# Antibody Fv design against Salmonella enterica shufflon protein B

Target sequence: MCQSGIWQNVGAGNIQVVSVTAEAWRFPSTTAWCPAGKKVTGGGANCFTPGGSIWLVHSTPAGDNGWVATCDTTQNQYATIIVHALCL

Starting Fv, with each chain numbered sequentially: VH: EVQLLESGGGVVQPGGSLRLSCAASGFTFSAHFMNWVRQAPGRGLEWVSAITPGGDNTYYADSVKGRFTISRDNSKNTLYLQMNSLRAEDTAVYYCAKPYQIIKIPDQVHVETYWGQGTLVTVSS VL: DIVMTQSPLSLPVTPGEPASISCRSSQSLLNSNGKYLVDWYLQKPGQSPQLLIYLHSARASGVPDRFSGSGSGTDFTLKISRVEAEDVGVYYCMQTMDSNITFGQGTRLEIK

A model of the two together, with the target as the first chain:
């Protein structure tokens, strides 16, 4: 949007990404919380375990200021999740 | 803060039934594997039962199979243990427990685990 | 079920001296990630159990460095380099190789 010859930012130009890692037996799960005063606008997670199948089984907003997710290895092994919250 | 608050313990006769509850707060309950662990007076810890985050799979110690049923209501953040056909050897403090996780944020490592304070079940004739 | 066997079951210790607790499992606790899935808990008198050592050798948050865990295969050890009065309680090893979790019988550490 241009007003008086000056362009104004009308998008997501100041998104802050917050990331939290959790390790656990079979079901790693954690929440990435936005800093005070910011709201969550999106999120995601990365699930991994060496040498095995792994599924993302839960990925949702945590209230209006965080992102929570859970992986499942489907087997008796340790796994890691990285949860990302996109905060604005 | 994370809290796990057990309730529903009491005195019951052999063959009787009790339902234990564990109210959870301070974390996303529906995302976590949950356990029941018991401890008879003057004795060691004994794992009793476990349930997956969605409630799709349940696991039982041999000593309670067929008599105890674990369940959860994720809309109420509550874990349950239905105990039927109770025996004297079921007398114990029953703990609700959340398994530990290793939380890593840049330059910090934090290990989270939580146990409730327990609820006493006494089976006596 | 995986059987966890602790020794000794009773451990009287003079303050300032070392203590060692053994835990043996009925099968290997090495998982496919190359991690040993054995944890150690302390239950102080009148309290719920608290985590001391996870993944056989890593100290939980706030646990003093006089506590150490070691071992491999089926044989695991918890050591206290210098026992203090606050260390009194029952120590349990626990395995998480299977969804059916099992504990050792417990080792009661006492000040003599």
């Amino acid at each position: 949007m241009c007003q008086s010859g000056i362009w104004q930012n009308v998008g997501a130009g100041n998104i802050q990404v917050v990331s939290v890692t959790a390790e656990a037996w079979r079901f790693p799960s954690t929440t990435a919380w936005c800093p005070a005063g910011k709201k969550v606008t999106g999120g995601g997670a990365n699930c991994f375990t060496p040498g095995g199948s792994i599924w993302l089984v839960h990925s949702t907003p945590a209230g209006d200021n965080g992102w929570v997710a859970t992986c499942d290895t489907t087997q008796n092994q340790y796994a890691t999740i990285i949860v990302h919250a996109l905060c604005l | 803060e994370v809290q796990l608050l057990e309730s529903g313990g009491g005195v019951v006769q052999p063959g009787g039934s009790l339902r234990l509850s564990c109210a959870a707060s301070g974390f996303t309950f529906s995302a976590h594997f949950m356990n029941w662990v018991r401890q008879a007076p003057g004795r060691g810890l004994e794992w009793v039962s476990a349930i997956t985050p969605g409630g799709d799979n349940t696991y039982y110690a041999d000593s309670v199979k067929g008599r105890f049923t674990i369940s959860r209501d994720n809309s109420k953040n509550t874990l349950y243990l239905q105990m039927n056909s109770l025996r004297a050897e079921d007398t114990a403090v029953y703990y609700c427990a959340k398994p530990y996780q290793i939380i890593k944020i840049p330059d910090q490592v934090h290990v989270e685990t939580y146990w409730g304070q327990g609820t006493l079940v006494t089976v006596s004739s | 079920d995986i059987v966890m066997t602790q020794s000794p079951l009773s451990l009287p210790v003079t303050p300032g001296e070392p203590a060692s607790i053994s835990c043996r499992s009925s099968q290997s606790l090495l998982n496919s990630n190359g991690k040993y899935l054995v944890d150690w808990y302390l239950q102080k008198p009148g309290q719920s159990p608290q985590l001391l050592i996870y993944l056989h050798s890593a100290r939980a948050s706030g646990v003093p460095d006089r506590f150490s865990g070691s071992g491999s295969g089926t044989d695991f050890t918890l050591k206290i380099s210098r026992v203090e009065a606050e260390d009194v309680g029952v120590y349990y090893c626990m395995q998480t190789m299977d969804s059916n979790i099992t504990f050792g019988q417990g080792t009661r550490l006492e000040i003599k």

All structures and binding outcomes here were computational predictions, and none was measured.

## Trial 1: light Thr96Phe

Light Thr96, in CDR-L3, made a backbone hydrogen bond to target Trp25. Replacing it with Phe was predicted to strengthen binding, and this design became the parent, the base for further trials. The new ring lay against Trp25, probably covering aromatic surface that threonine was too small to reach.

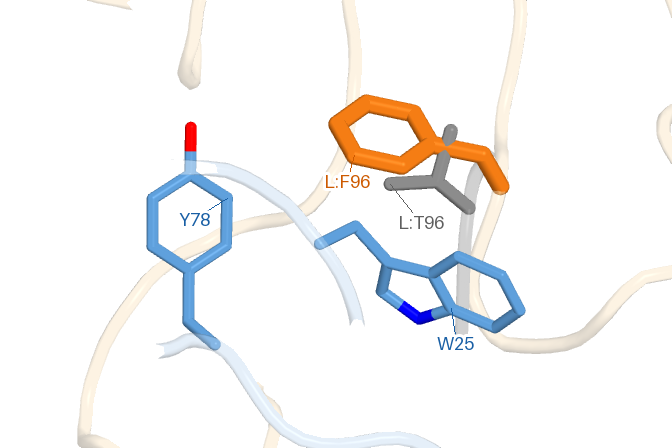
Light Thr96Phe with target Trp25 and Tyr78, showing the old side chain in gray, the new one in orange and target residues in blue. The close-ups each come from a single predicted structure, whose polar contacts are dashed; only those that persist from model to model count as bonds in the text.

## Trial 2: heavy Asn57Arg

Heavy Asn57, in CDR-H2, only brushed target Arg26. The Arg variant ranked lower than the parent and was dropped. It placed a positive charge close to that of Arg26, so repulsion was the likely cost.

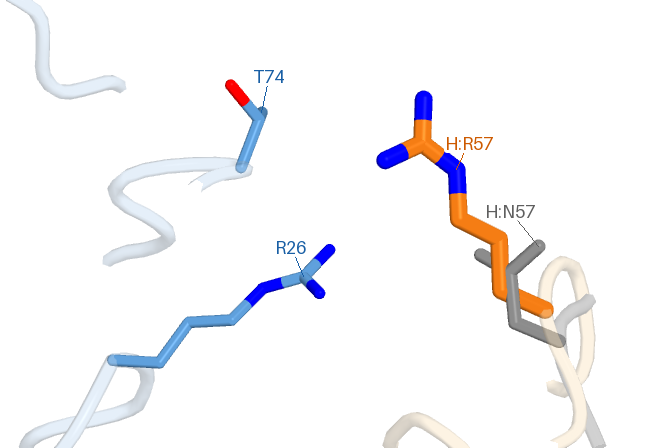
Heavy Asn57Arg with target Arg26 and Thr74.

## Trial 3: heavy Ser30Asp + light Ser32Asp + light Leu55Ile

Heavy Ser30 (CDR-H1) and light Ser32 (CDR-L1) grazed target His58 and Gln77, respectively, while light Leu55 (CDR-L2) rested against target Tyr78. The combination was expected to be a far weaker binder and was discarded. It could not be placed reliably on the target, leaving no way to separate the added negative charges from the altered branching beside Tyr78.

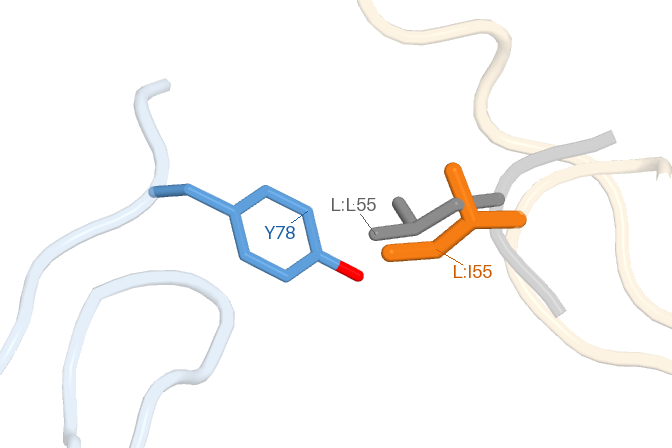
Light Leu55Ile with target Tyr78.

## Trial 4: heavy Thr52Pro

Heavy Thr52, in CDR-H2, sat against target Phe27. Proline was predicted to weaken binding, so the parent stood. The Phe27 contact survived, but heavy Thr28 and Ala31 lost their contacts with target Val68 and Thr70. A rigid proline directly before heavy Pro53 may have shifted how the neighboring loops sat.

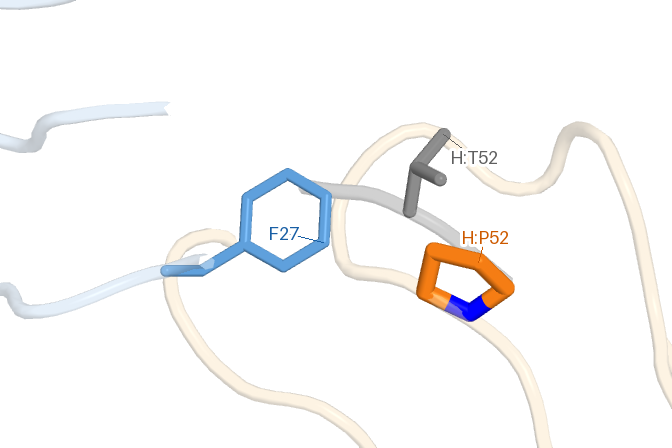
Heavy Thr52Pro with target Phe27.

## Trial 5: light Asn31Arg

Light Asn31, in CDR-L1, made marginal contact with target Gln77 and Tyr78. With Arg there, the design ranked far lower and was set aside. No dependable binding arrangement emerged, so it was only a guess that the long, charged side chain crowded this spot.

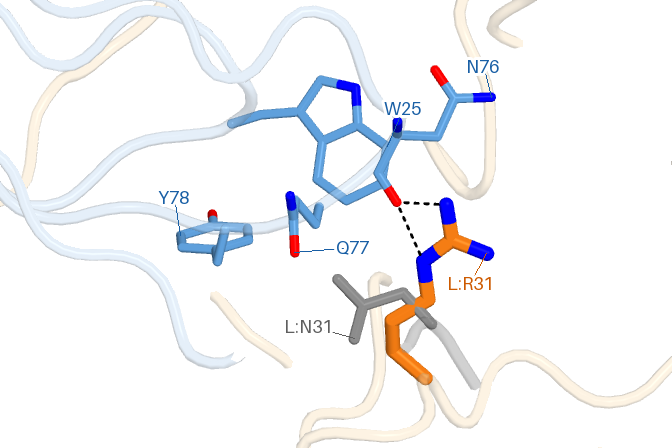
Light Asn31Arg with target Trp25, Asn76, Gln77 and Tyr78.

## Trial 6: heavy Thr28Gly + heavy Ile103Met + light Asp98Glu

Heavy Thr28 (CDR-H1) touched target Val68, heavy Ile103 (CDR-H3) lay against target Ala22, and light Asp98 (CDR-L3) skimmed target Trp25 and Asn76. Together the replacements were predicted to weaken binding greatly, and none was kept. The modelled complex was too uncertain to interpret. Glycine removed a contacting side chain and methionine was more flexible than isoleucine, but no single replacement could be blamed.

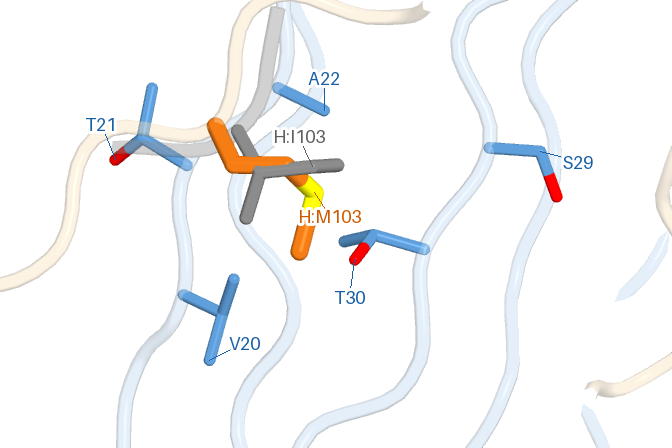
Heavy Ile103Met with target Val20, Thr21, Ala22, Ser29 and Thr30.

## Trial 7: heavy Thr52Ile

This trial replaced heavy Thr52, the neighbor of target Phe27, with Ile. The variant was expected to be a weaker binder and went no further. Isoleucine still met Phe27, so the contacts did not explain the decline. Like proline, it lacked a polar side-chain group, which this position may have preferred.

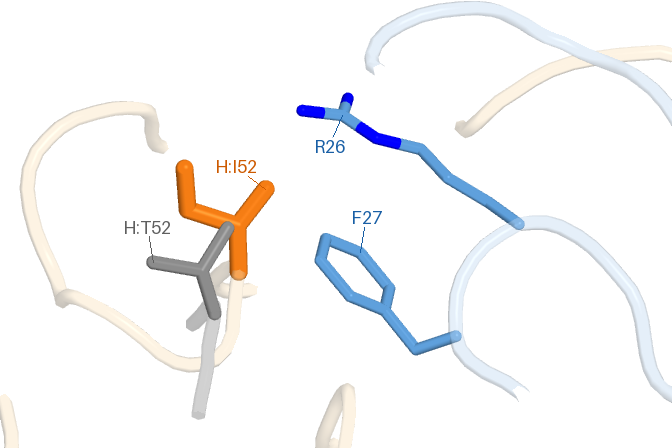
Heavy Thr52Ile with target Arg26 and Phe27.

## Trial 8: heavy Phe33Met

Heavy Phe33, in CDR-H1, lay against target Trp25 and Phe27. The Met variant ranked higher and became the parent. Methionine kept both partners, and its flexible, sulfur-containing side chain may have fitted the two rings better than a rigid phenyl group did.

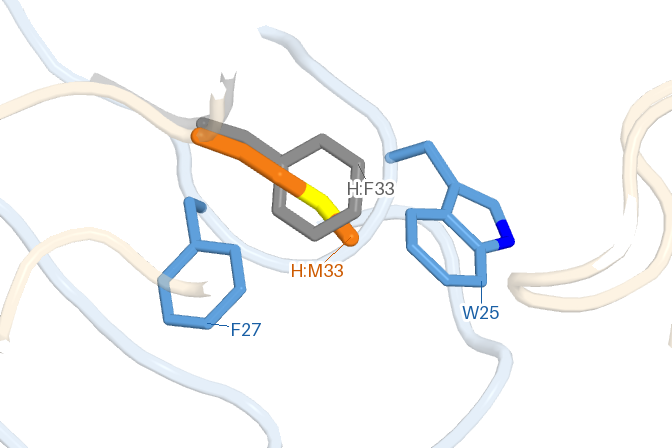
Heavy Phe33Met with target Trp25 and Phe27.

## Trial 9: heavy Ile102Thr

Heavy Ile102, in CDR-H3, shared a backbone hydrogen bond with target Glu23, and its side chain touched Glu23 and Tyr78. Threonine was predicted to weaken binding and was not retained. It kept the backbone pairing and added a hydrogen bond to the Glu23 backbone, but lost the packing against both residues. Light Leu37 also lost Tyr78. The polar gain apparently did not repay the lost hydrophobic cover.

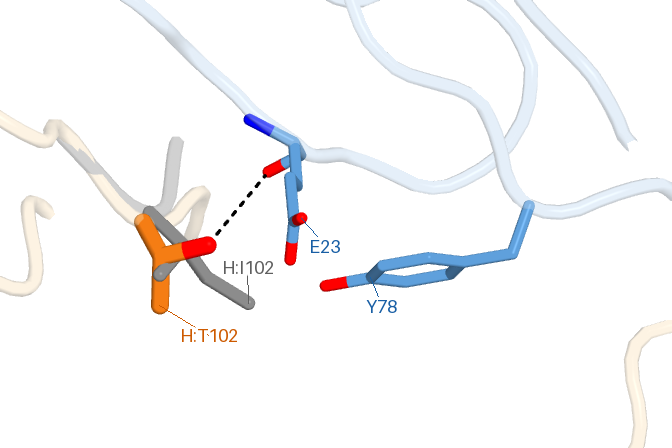
Heavy Ile102Thr with target Glu23 and Tyr78.

## Trial 10: heavy Thr28Ile

Heavy Thr28 rested against target Val68. The Ile variant ranked about level with the parent, which stayed in place. Isoleucine made the same contact, suggesting that extra hydrophobic bulk offered little here.

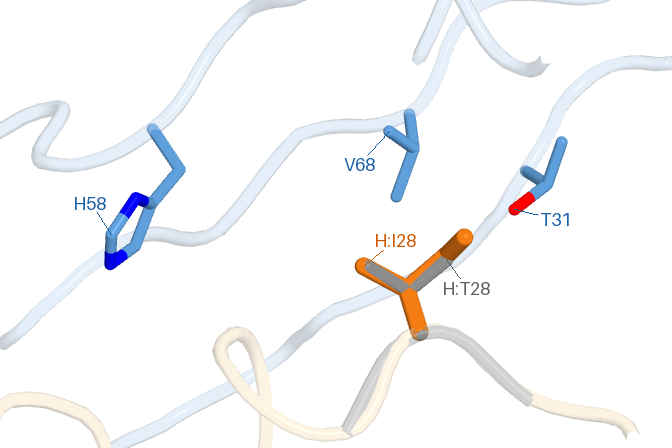
Heavy Thr28Ile with target Thr31, His58 and Val68.

## Trial 11: heavy Thr52Asn + heavy Asn57Arg + heavy Tyr100His

In the parent, heavy Thr52 touched target Phe27, heavy Asn57 grazed target Arg26, and heavy Tyr100 (CDR-H3) only just reached target Ala24 and Tyr78. The triple variant was expected to be a stronger binder, and all three replacements were carried forward.

Heavy His100 hydrogen-bonded to Tyr78, Asn52 kept the Phe27 contact, and Arg57 had no consistent partner. Heavy Gln101 gained packing with target Ala22 and Ala24 while losing Phe27 and Pro28, and heavy Ile105 gained target Val20. CDR-H3 may have settled better along the target strand, although this trial alone could not apportion the credit.

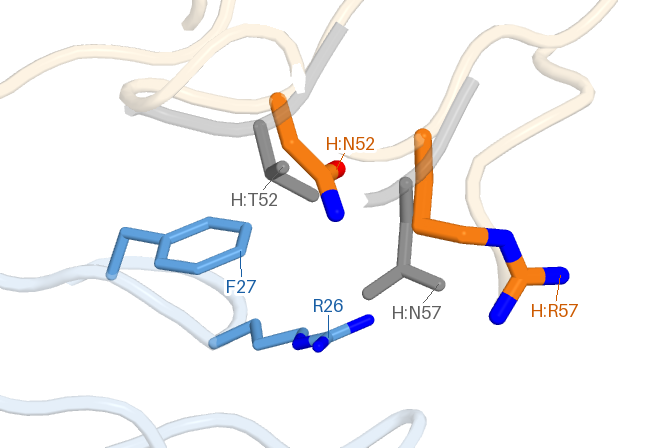
Heavy Thr52Asn and Asn57Arg with target Arg26 and Phe27.

## Trial 12: light Met97Leu

Light Met97, in CDR-L3, had only glancing contact with target Trp25 and Asn76. Leucine ranked far lower, leaving the parent unchanged. Its backbone hydrogen-bonded to Trp25, but heavy Gln101 lost target Ala22 and heavy Arg57 came close to target Arg26. The branched side chain may have nudged the whole Fv into a poorer position.

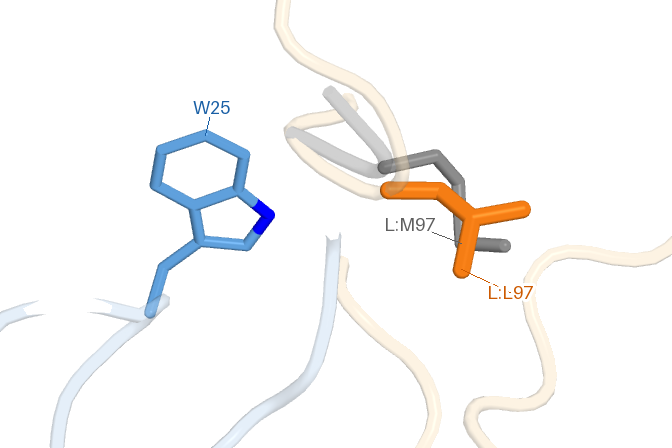
Light Met97Leu with target Trp25.

## Trial 13: heavy Gly54Asn + heavy Gln101Val + light Asn31Asp

Heavy Gly54 (CDR-H2) had no regular target partner. Heavy Gln101 touched target Ala22 and Ala24 and hydrogen-bonded to the Ser29 backbone, while light Asn31 bonded to the backbone of target Tyr78. The set was predicted to weaken binding and was dropped.

Light Asp31 preserved its bond and heavy Asn54 stayed unengaged. Heavy Val101 retained only Ala24, and heavy Ile103 also lost Ala22. Losing glutamine's reach and amide group was a plausible cause, though it was not tested alone.

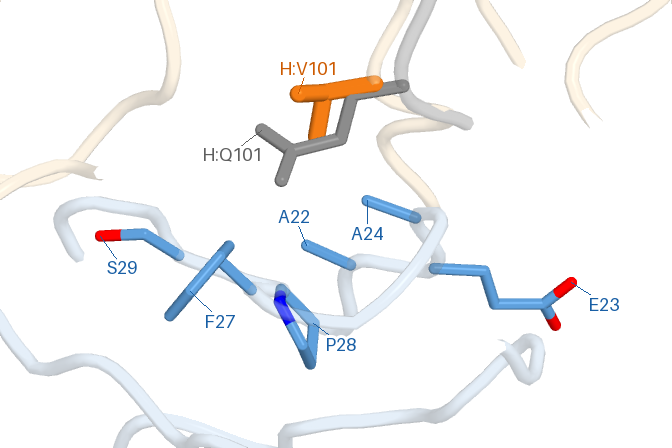
Heavy Gln101Val with target Ala22, Glu23, Ala24, Phe27, Pro28 and Ser29.

## Trial 14: heavy Ile102Leu + heavy Ile105Leu + light Ser99Asn

Heavy Ile102 paired with the target Glu23 backbone and touched Glu23 and Tyr78. Heavy Ile105 (CDR-H3) met target Val20, and light Ser99 (CDR-L3) brushed target Trp25. This variant was expected to be a much weaker binder and was not adopted. Both leucines kept the old contacts and Asn99 settled against Trp25, so the contacts gave no explanation. Isoleucine favors extended backbones more than leucine does, which might have mattered for strand pairing.

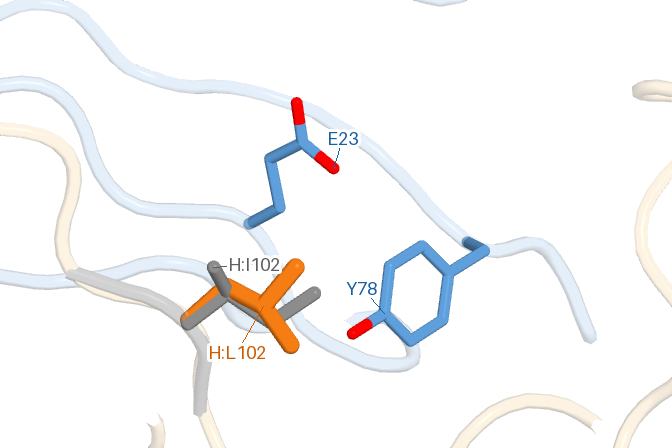
Heavy Ile102Leu with target Glu23 and Tyr78.

## Trial 15: light Ile101Phe

Light Ile101, in CDR-L3, made no lasting contact with the target. The Phe variant ranked lower and was discarded. Its ring reached target Trp25, and heavy Ala31 and Pro53 gained contacts with target Thr70. These additions did not account for the result, though the larger ring may have crowded nearby antibody residues.

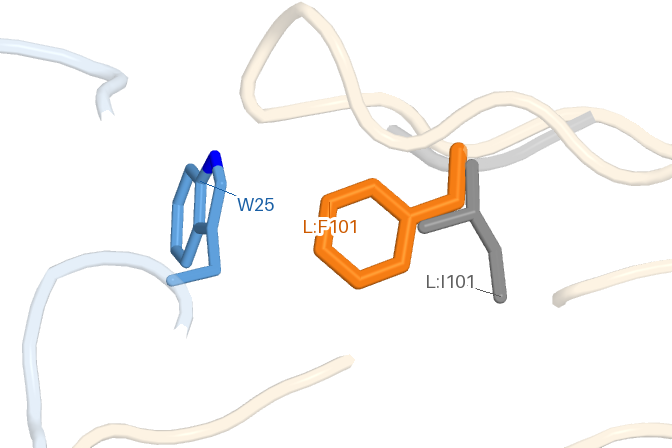
Light Ile101Phe with target Trp25.

## Trial 16: light Phe96Tyr

Light Phe96 lay against target Trp25 and Tyr78 and made a backbone hydrogen bond to Trp25. Tyrosine was predicted to weaken binding sharply, so Phe stayed. Tyr96 only grazed the two rings, and heavy Arg57 approached target Arg26. The added hydroxyl probably did not fit this snug aromatic site, and a new salt bridge from light Lys35 to target Glu23 did not compensate.

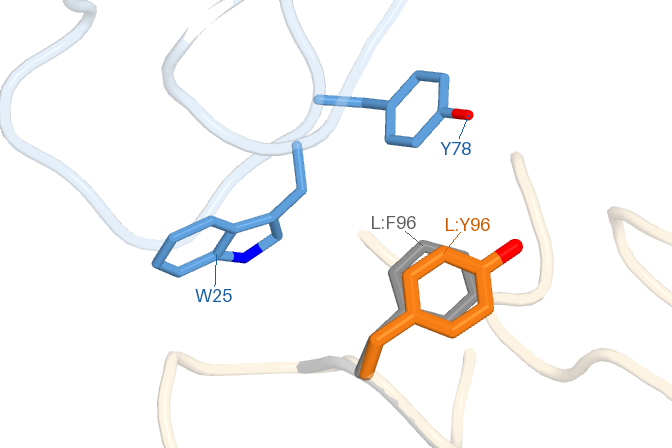
Light Phe96Tyr with target Trp25 and Tyr78.

## Trial 17: light Leu55Gln

Light Leu55 sat against target Tyr78. With Gln in its place, the design ranked far lower and was not kept. Glutamine still touched Tyr78, while heavy Gln101 lost target Ala22. A polar amide was probably a poor substitute for leucine's hydrophobic surface beside the ring.

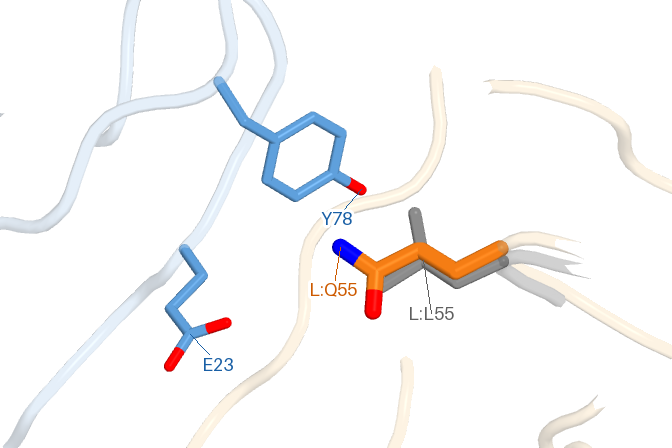
Light Leu55Gln with target Glu23 and Tyr78.

## Trial 18: heavy His100Tyr

Heavy His100 hydrogen-bonded to target Tyr78. Restoring the original Tyr was expected to give a far weaker binder, and His was retained. Tyrosine made only faint contact with target Ala24 and Tyr78, heavy Gln101 lost Ala22 and Ala24, and light Asn31 lost its bond to the Tyr78 backbone. This reversal isolated His100 as important in this parent, probably because the smaller ring bonded to Tyr78 while letting nearby residues close in.

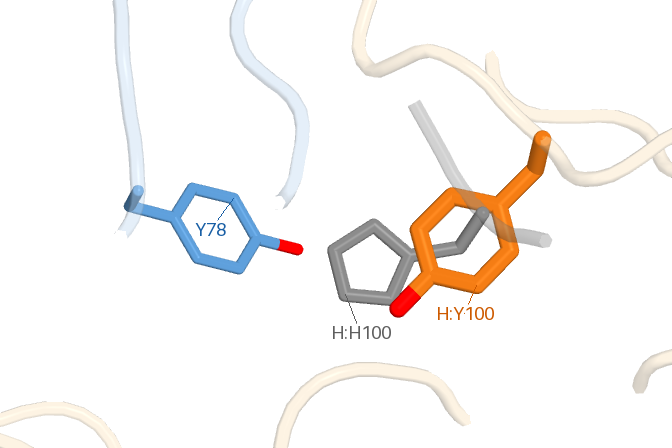
Heavy His100Tyr with target Tyr78.

## Final design

The best design came from trial 11 and carried heavy Phe33Met + Thr52Asn + Asn57Arg + Tyr100His and light Thr96Phe. It ranked far higher than the start, and its interface was predicted with confidence.

Final sequence: VH: EVQLLESGGGVVQPGGSLRLSCAASGFTFSAHMMNWVRQAPGRGLEWVSAINPGGDRTYYADSVKGRFTISRDNSKNTLYLQMNSLRAEDTAVYYCAKPHQIIKIPDQVHVETYWGQGTLVTVSS VL: DIVMTQSPLSLPVTPGEPASISCRSSQSLLNSNGKYLVDWYLQKPGQSPQLLIYLHSARASGVPDRFSGSGSGTDFTLKISRVEAEDVGVYYCMQFMDSNITFGQGTRLEIK

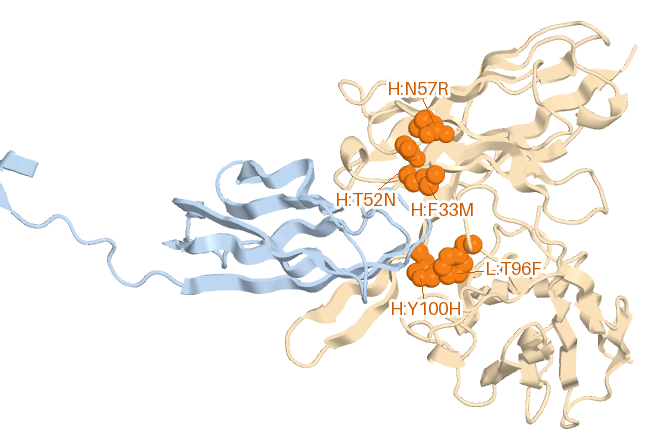
The final complex, with the target in pale blue, the binder in pale orange and side chains that differ from the start as orange spheres.

## What the predictions favored

The predictions favored a CDR-H3 that paired with the target strand, through backbone hydrogen bonds from heavy Ile102 to target Glu23 and from heavy Lys104 to target Thr21. Lys104 also formed a salt bridge with Glu23. Isoleucines at heavy 102, 103 and 105 supplied hydrophobic cover, and the long, polar heavy Gln101 reached the target Ser29 backbone.

The target's aromatic residues carried much of the rest. Tyr78 was best served by a compact hydrogen-bonding ring at heavy 100, hydrophobic leucines at light 37 and 55, and a short polar side chain at light 31. Trp25 favored a plain phenyl ring at light 96 and flexible Met at heavy 33, which also touched Phe27. Beside Phe27, small polar residues at heavy 52 appeared in the better designs.

The predictions argued against polar groups at light 55, light 96 and heavy 102, Pro or Ile at heavy 52, Arg at light 31, Leu at light 97 and Phe at light 101. Positive charge close to target Arg26 also appeared in lower-ranking designs, and heavy Arg57, though carried forward, was never shown to help. Added contacts often came with weaker predicted binding, so preserving the fit around Trp25, Tyr78 and the strand seemed to matter more.